# Tuning a nanobody against a helix-hairpin-helix protein

The target is a helix-hairpin-helix domain-containing protein from Actinomycetes: MSAGARCLGRSLSAMSTTNDAGPVFDGVKIGRPATGALLAAGYRTLPDLPDDLDALLRLHGVGPKAVGLLHEALSSAP

The starting binder is a nanobody (VHH): QVQLQESGGGVVGPGGSLRLACAFSGRTDYLRAFAWFRQTPGEERDFVAAITWKSGKTSYGDFVEGRFTITRDNAKNTVNLQMNFLKPEDTADYYCAAGVTSSSRENYNYWGQGTQVTVSS

Computed backbone of the complex, before any changes:
Amino acid sequence: MSAGARCLGRSLSAMSTTNDAGPVFDGVKIGRPATGALLAAGYRTLPDLPDDLDALLRLHGVGPKAVGLLHEALSSAP
Amino acid sequence: QVQLQESGGGVVGPGGSLRLACAFSGRTDYLRAFAWFRQTPGEERDFVAAITWKSGKTSYGDFVEGRFTITRDNAKNTVNLQMNFLKPEDTADYYCAAGVTSSSRENYNYWGQGTQVTVSS
């Protein structure tokens, strides 16, 4: 729920903890910007991720480090 | 955690056909890239074909020249290689491989034990 209603001059802290999706995506610590971007794009779990992990680089907030961490988690963790 | 088992190899005459199958089991819900490679003694592995799991996008090594077709069956957890118009130079051990992404960073961490294809007159 990230409706723009909080942008009607109510608070500069709208980016505070209430909008914080946290830094952990399905058990993988990829950081807050990357986690938020994946959730906003509709990915909720590791099996939801696309065939080509490098496609995630197109999402604002997802960088090579985050993709690398996801790749490592999928490859090494049962 | 992931096991791949090839089948379908054998001996066939030139111009013949074989269908290889790769069954995978274990923790398979994260697998996204599947490929066939082949190798003859004393040579490096040659890429034969690849397929992506969700989208089914395929690619082939140049030597295939339209003779082989890779397919997948998501319900049966199998990947198949239909090989037509076989030539003596196709004689090799064929290996199934799998990885967790179809991106260029994928190094295929899971391999089968191979199945021999022999094309002889």

The site spans two stretches of the target. One runs from L46 to D54 and includes an acidic loop around D51, which all three binder CDRs contact. The other runs along a helix from V67, past H71, L74 and S75, into a tail ending at P78. Numbering is sequential along each chain and follows no antibody scheme.

All structures and binding outcomes here are computed rather than measured.

## CDR3 and its neighbors along the acidic loop

Step 1. Owing to S to P at position 103, the predicted complex weakens sharply. S103 in CDR3 rests against target D54, whereas the variant cannot be placed reliably. Proline restricts the backbone and may distort this loop. The starting design remains the current lead.

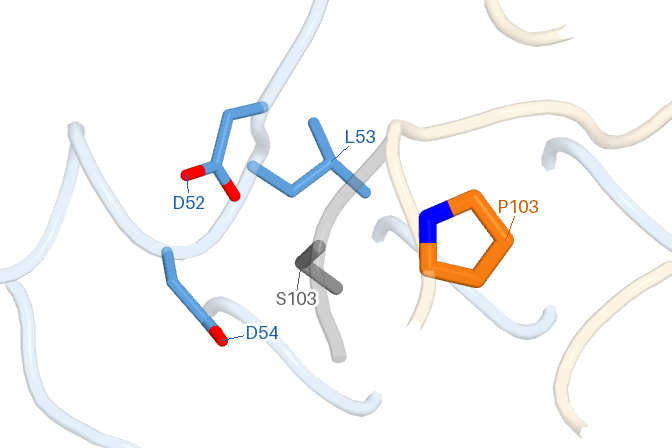
S to P at position 103 near target D52, L53 and D54, with the old side chain gray, the new one orange and target residues blue. Dashes in these pictures mark polar contacts in a single prediction; the description keeps to bonds found in a majority of the models.

Step 2. The binding call for Y to V at position 30, T to L at 101 and Y to S at 110 is a large predicted loss. In the lead, Y30 covers target L46, P47 and L74, while T101 and Y110 hydrogen-bond to the target backbone. No dependable pose emerges, and the three effects cannot be separated.

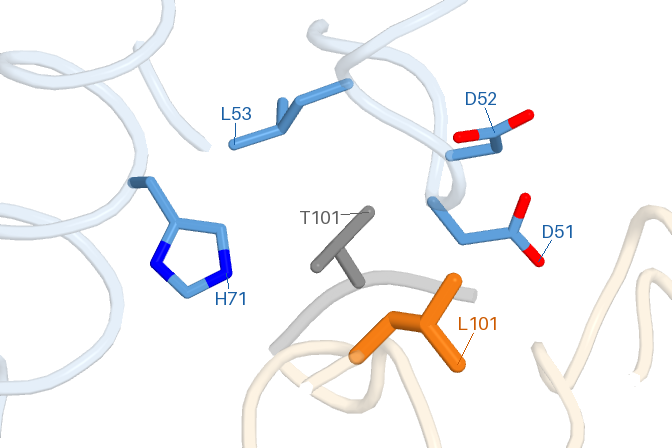
T to L at position 101, near target D51, L53 and H71.

Step 3. Changes: D to Y at position 29, Y to T at 30 and K to L at 54. Predicted hold on the target: far looser. Binder D29 only grazes target P47, but K54 bonds to the backbone of target P47, D48 and L49. Leucine's side chain cannot donate such bonds, which may contribute, though the variant's placement is uncertain.

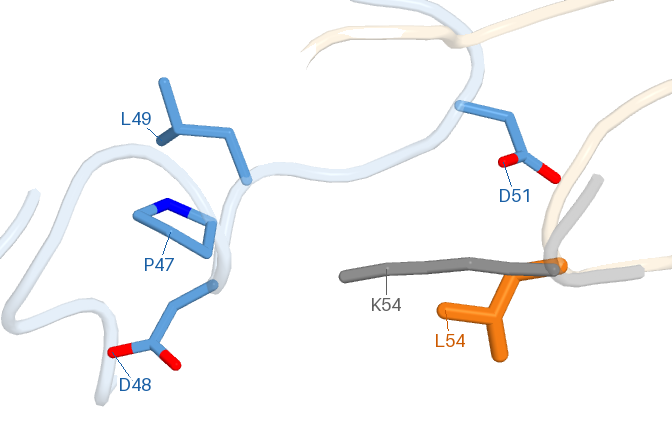
K to L at position 54, overlaid on the earlier pose near target P47, D48 and L49.

Step 4. Owing to T to D at position 101, the modelled complex strengthens. Like threonine, aspartate bonds to the backbone of target L53 and lies against L53 and H71. It loses the bond to target D51 and sits near the like charge of D52, while binder R32 gains a bond to the target's L49 backbone. These mixed contacts do not clearly explain the gain. This variant becomes the current lead.

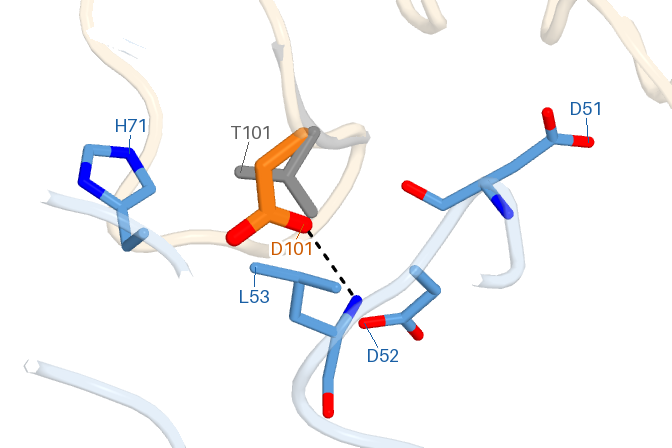
T to D at position 101, near target D52, L53 and H71.

Step 5. For Y to V at position 30, S to Y at 55 and S to R at 102, the computed binding call is a heavy loss. Both serines hydrogen-bond to target D51 in the lead. Bulky replacements might crowd that spot, but the variant has no clear pose and also lacks the Y30 ring.

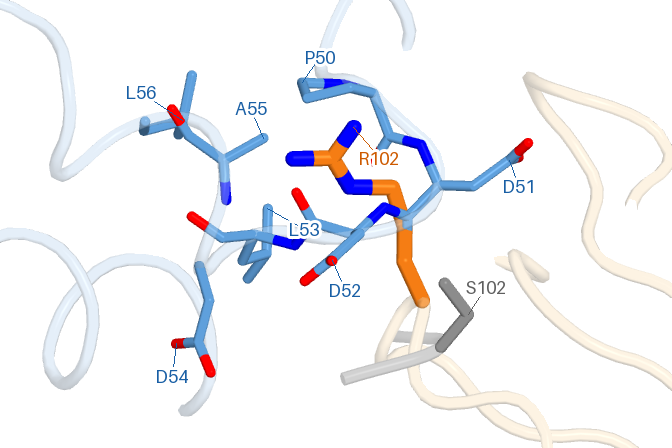
S to R at position 102, overlaid on the earlier pose near target D51, D52 and D54.

## The target's tail and the adjoining helix

Step 6. Change: R to F at position 27. Predicted effect on the binder's hold: tighter. R27 in CDR1 bonds to the backbone of target L74 and touches A77, while F27 lies against A77 and P78. An aromatic ring seems to suit this nonpolar tail, even though the L74 bond goes and binder R32 loses its bond to target L49. F27 is carried forward.

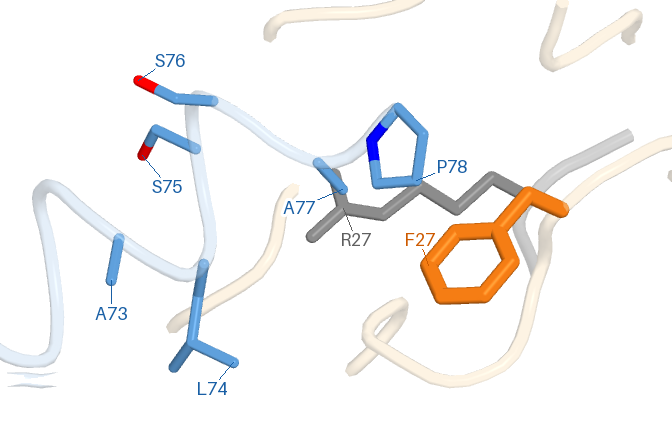
R to F at position 27, near target L74, A77 and P78.

Step 7. Owing to S to A at position 55, D to T at 101 and E to Y at 106, the predicted complex strengthens. Binder A55 gives up a side-chain bond to target D51 but keeps its backbone bond. The restored T101 regains the target's D51 backbone and removes the charge beside D52, while losing contact with H71. Y106 now leans on that histidine, whereas E106 has no steady contact in the preceding lead.

Elsewhere, binder S103 and N109 gain hydrogen bonds to target D54 and S75 respectively, and binder V100, S102 and S103 lose some packing. No single change can take the credit, and all three pass into the current lead.

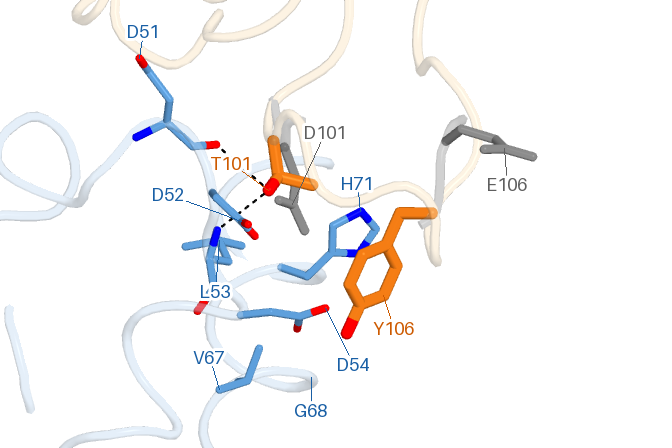
D to T at position 101 and E to Y at 106, near target D51, L53 and H71.

## The surface from target P47 to D54

Step 8. The predicted binding call for R to H at position 32 is a large loss. R32 in CDR1 bonds to the backbone of target P47 and lies against D51. Histidine, shorter and mostly neutral, probably cannot do both, and the variant finds no convincing pose.

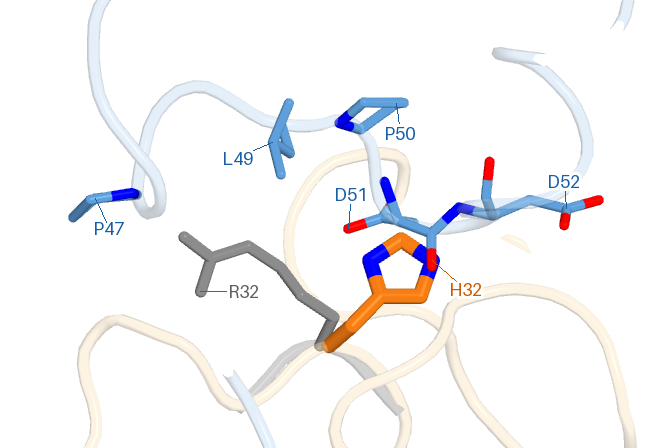
R to H at position 32, overlaid on the earlier pose near target P47 and D51.

Step 9. Changes: F to Y at position 34, A to G at 55 and S to R at 103. Modelled hold: much looser. In the lead, F34 has no steady target contact, A55 bonds to target D51 and S103 to target D54. With the new arrangement unresolved, the cause is unclear, but adding positive charge near the acidic loop does not rescue this combination.

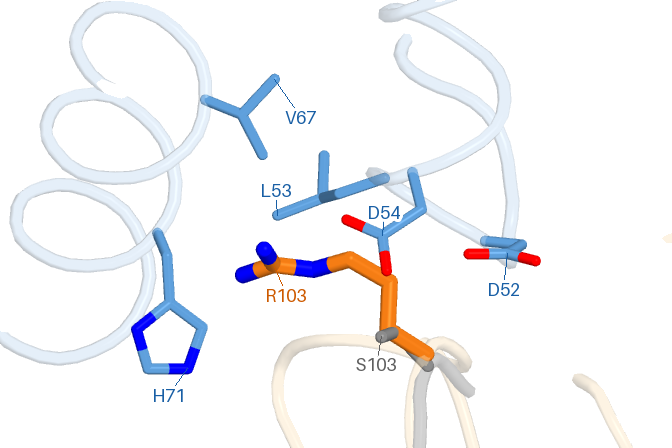
S to R at position 103, overlaid on the earlier pose near target D52 and D54.

Step 10. With R to W at position 32, the computed complex weakens greatly and has no trustworthy geometry. Tryptophan is large but lacks arginine's charge and flexibility, so bulk alone appears insufficient beside target P47 and D51.

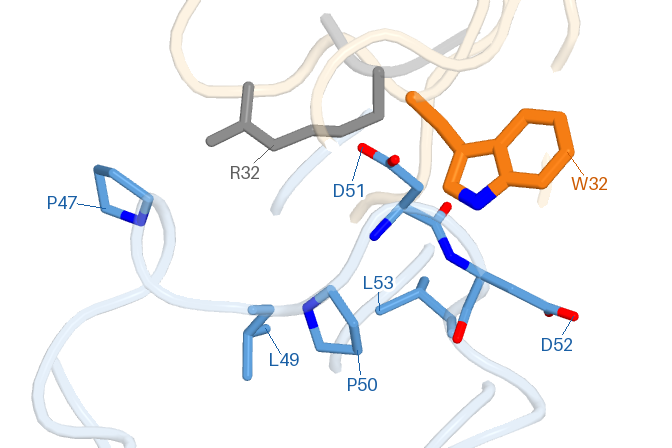
R to W at position 32, overlaid on the earlier pose near target P47 and D51.

Step 11. The call for F to Y at position 27, K to R at 54 and V to W at 100 is a steep loss in predicted binding. In the lead, F27 meets the target's tail, K54 its backbone from P47 to L49, and V100 its L74. Each replacement is larger, so crowding is plausible, but there is no reliable pose to confirm it.

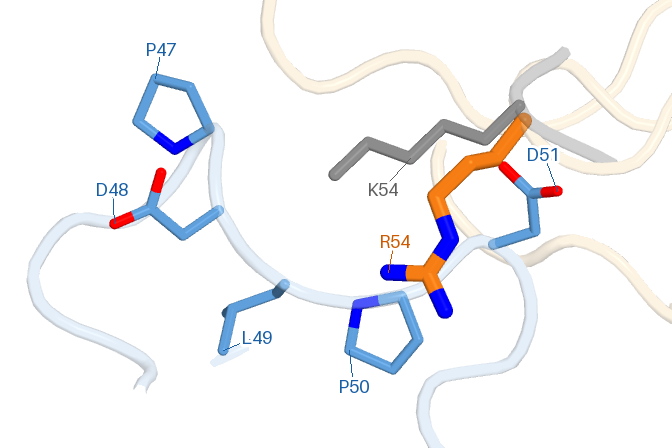
K to R at position 54, overlaid on the earlier pose near target P47, D48 and L49.

Step 12. Changes: Y to R at position 30, S to P at 103 and R to P at 105. Expected hold: far looser. The binder gives up the Y30 ring, along with the side chains that form a hydrogen bond (S103) and a salt bridge (R105) to target D54. Its placement is uncertain, as with P103 alone in step 1.

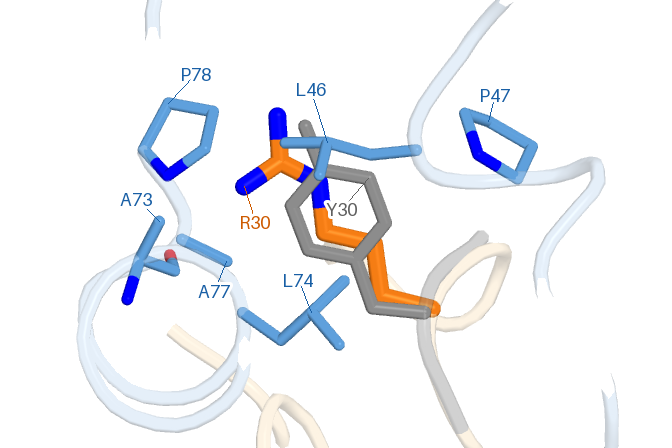
Y to R at position 30, overlaid on the earlier pose near target L46, P47 and L74.

Step 13. Owing to T to D at position 52, the predicted complex weakens severely. Binder T52 in CDR2 touches target D51 and hydrogen-bonds to it. The variant settles into no clear pose, probably because aspartate replaces a hydroxyl donor with a repelling charge.

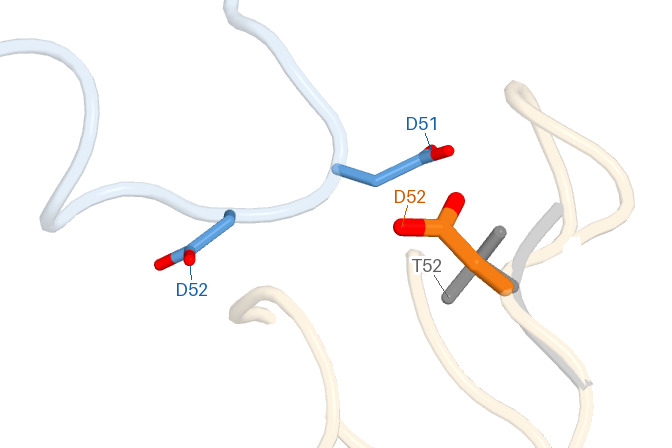
T to D at binder position 52, overlaid on the earlier pose near target D51 and D52.

## CDR1 and CDR3 between loop and helix

Step 14. For A to S at position 55, T to Y at 101 and N to D at 109, the predicted call is a large loss. The lead's T101 fits against target L53, and its N109 bonds to target S75. Earlier leads tolerate S55, so suspicion falls on the other two changes, though the new contacts cannot be read with confidence.

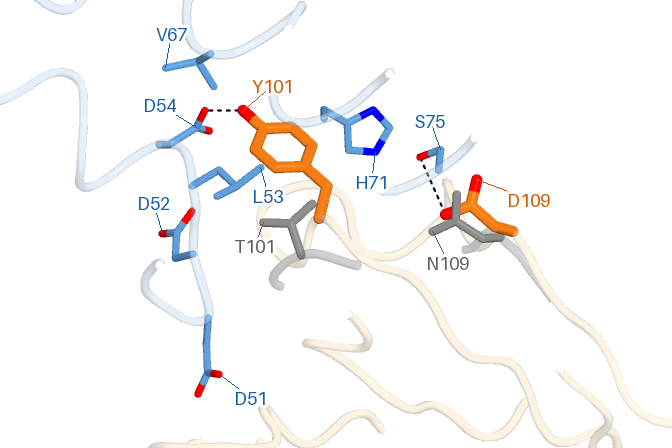
T to Y at position 101 and N to D at 109, near target L53, H71 and S75.

Step 15. Change: Y to N at position 30. Predicted hold: looser. Y30 spreads across target L46, P47, L74 and A77, while N30 reaches only L74, adding a bond to its backbone. That bond apparently cannot repay the lost nonpolar coverage.

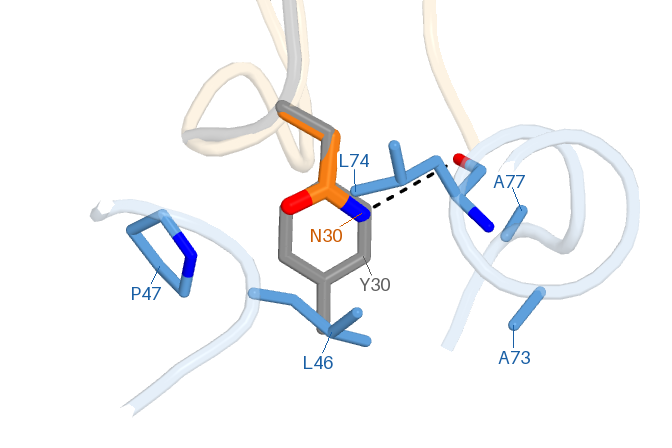
Y to N at position 30, near target L46, P47, L74 and A77.

Step 16. Owing to T to A at position 101, the modelled complex weakens greatly. Alanine still touches target L53 but loses the bonds to the D51 and L53 backbone, and binder N109 releases target S75. Since threonine and aspartate both serve here, a compact polar group seems to be what matters.

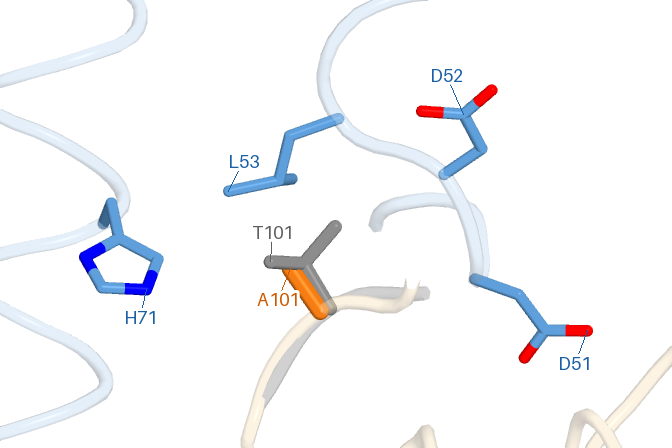
T to A at position 101, near target D51 and L53.

Step 17. The binding call for F to M at position 27, Y to R at 30 and R to Y at 32 is a major predicted loss. CDR1 loses both rings that cover the target's nonpolar patch and tail, plus the arginine beside target D51. No firm pose shows which matters most.

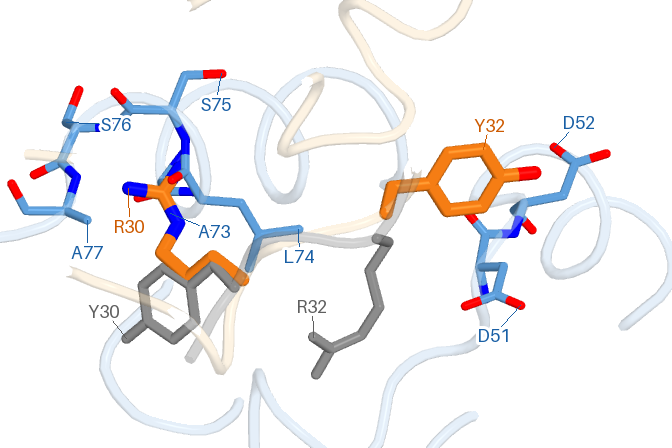
R to Y at position 32 and Y to R at 30, overlaid on the earlier pose near target D51 and L74.

Step 18. Change: S to N at position 102. Computed hold: looser. The backbone-to-backbone bond with target D51 survives, but the side-chain bond to that backbone disappears. Asparagine may be too long to take the hydroxyl's place.

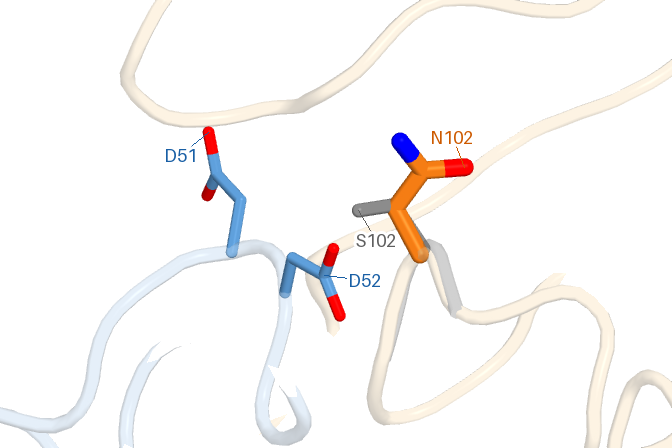
S to N at position 102, near target D51 and D52.

Step 19. With R to S at position 32, the predicted complex weakens sharply and cannot be positioned reliably. Serine is probably too short to reach target P47. Taken with histidine and tryptophan, it suggests a need for arginine's reach and charge.

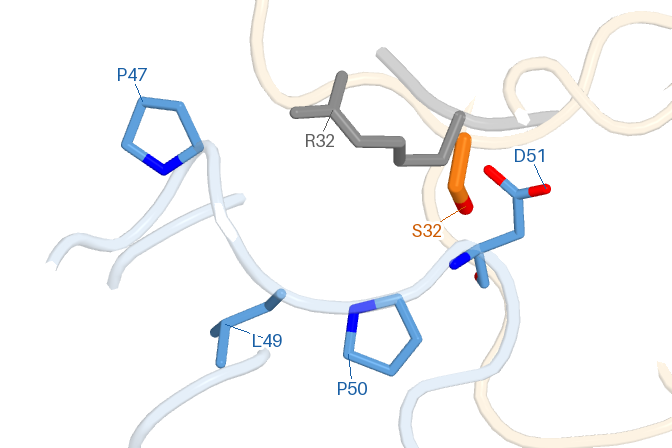
R to S at position 32, overlaid on the earlier pose near target P47 and D51.

## The whole interface

The best design is the lead from step 7: QVQLQESGGGVVGPGGSLRLACAFSGFTDYLRAFAWFRQTPGEERDFVAAITWKAGKTSYGDFVEGRFTITRDNAKNTVNLQMNFLKPEDTADYYCAAGVTSSSRYNYNYWGQGTQVTVSS

It differs from the start by R to F at position 27, S to A at 55 and E to Y at 106. It is predicted to bind far better, with a confidently modelled interface.

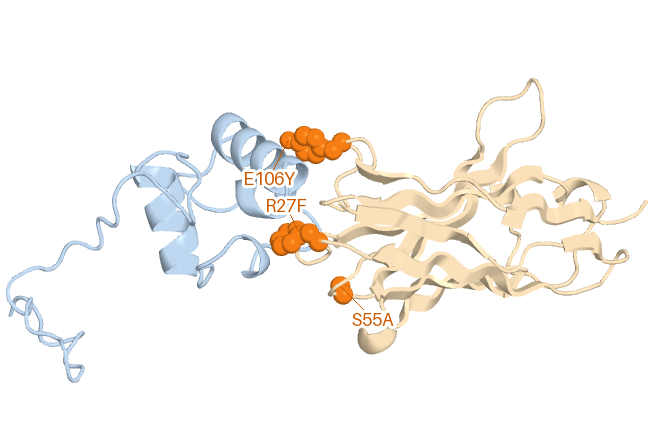
The final complex, with the target pale blue, the binder pale orange and side chains that differ from the start as orange spheres.

The predictions favor a binder that surrounds target D51 and the nearby backbone with hydrogen bonds, using long, positive side chains at R32 and K54 and small polar ones at T52, T101 and S102. Single changes support this at binder positions 32, 52, 101 and 102, while the case for K54 rests on contacts and combined changes. Binder S103 and R105 engage target D54 alongside.

They also favor aromatic rings at F27 and Y30 over the target's nonpolar tail and patch, and possibly at Y106 against target H71. They disfavor replacing binder R32, or placing asparagine at 30 or 102, aspartate at 52, alanine at 101 or proline at 103. Charge is best judged position by position, since beside the same acidic loop aspartate is predicted to help at 101 in the starting design and to do great harm at 52.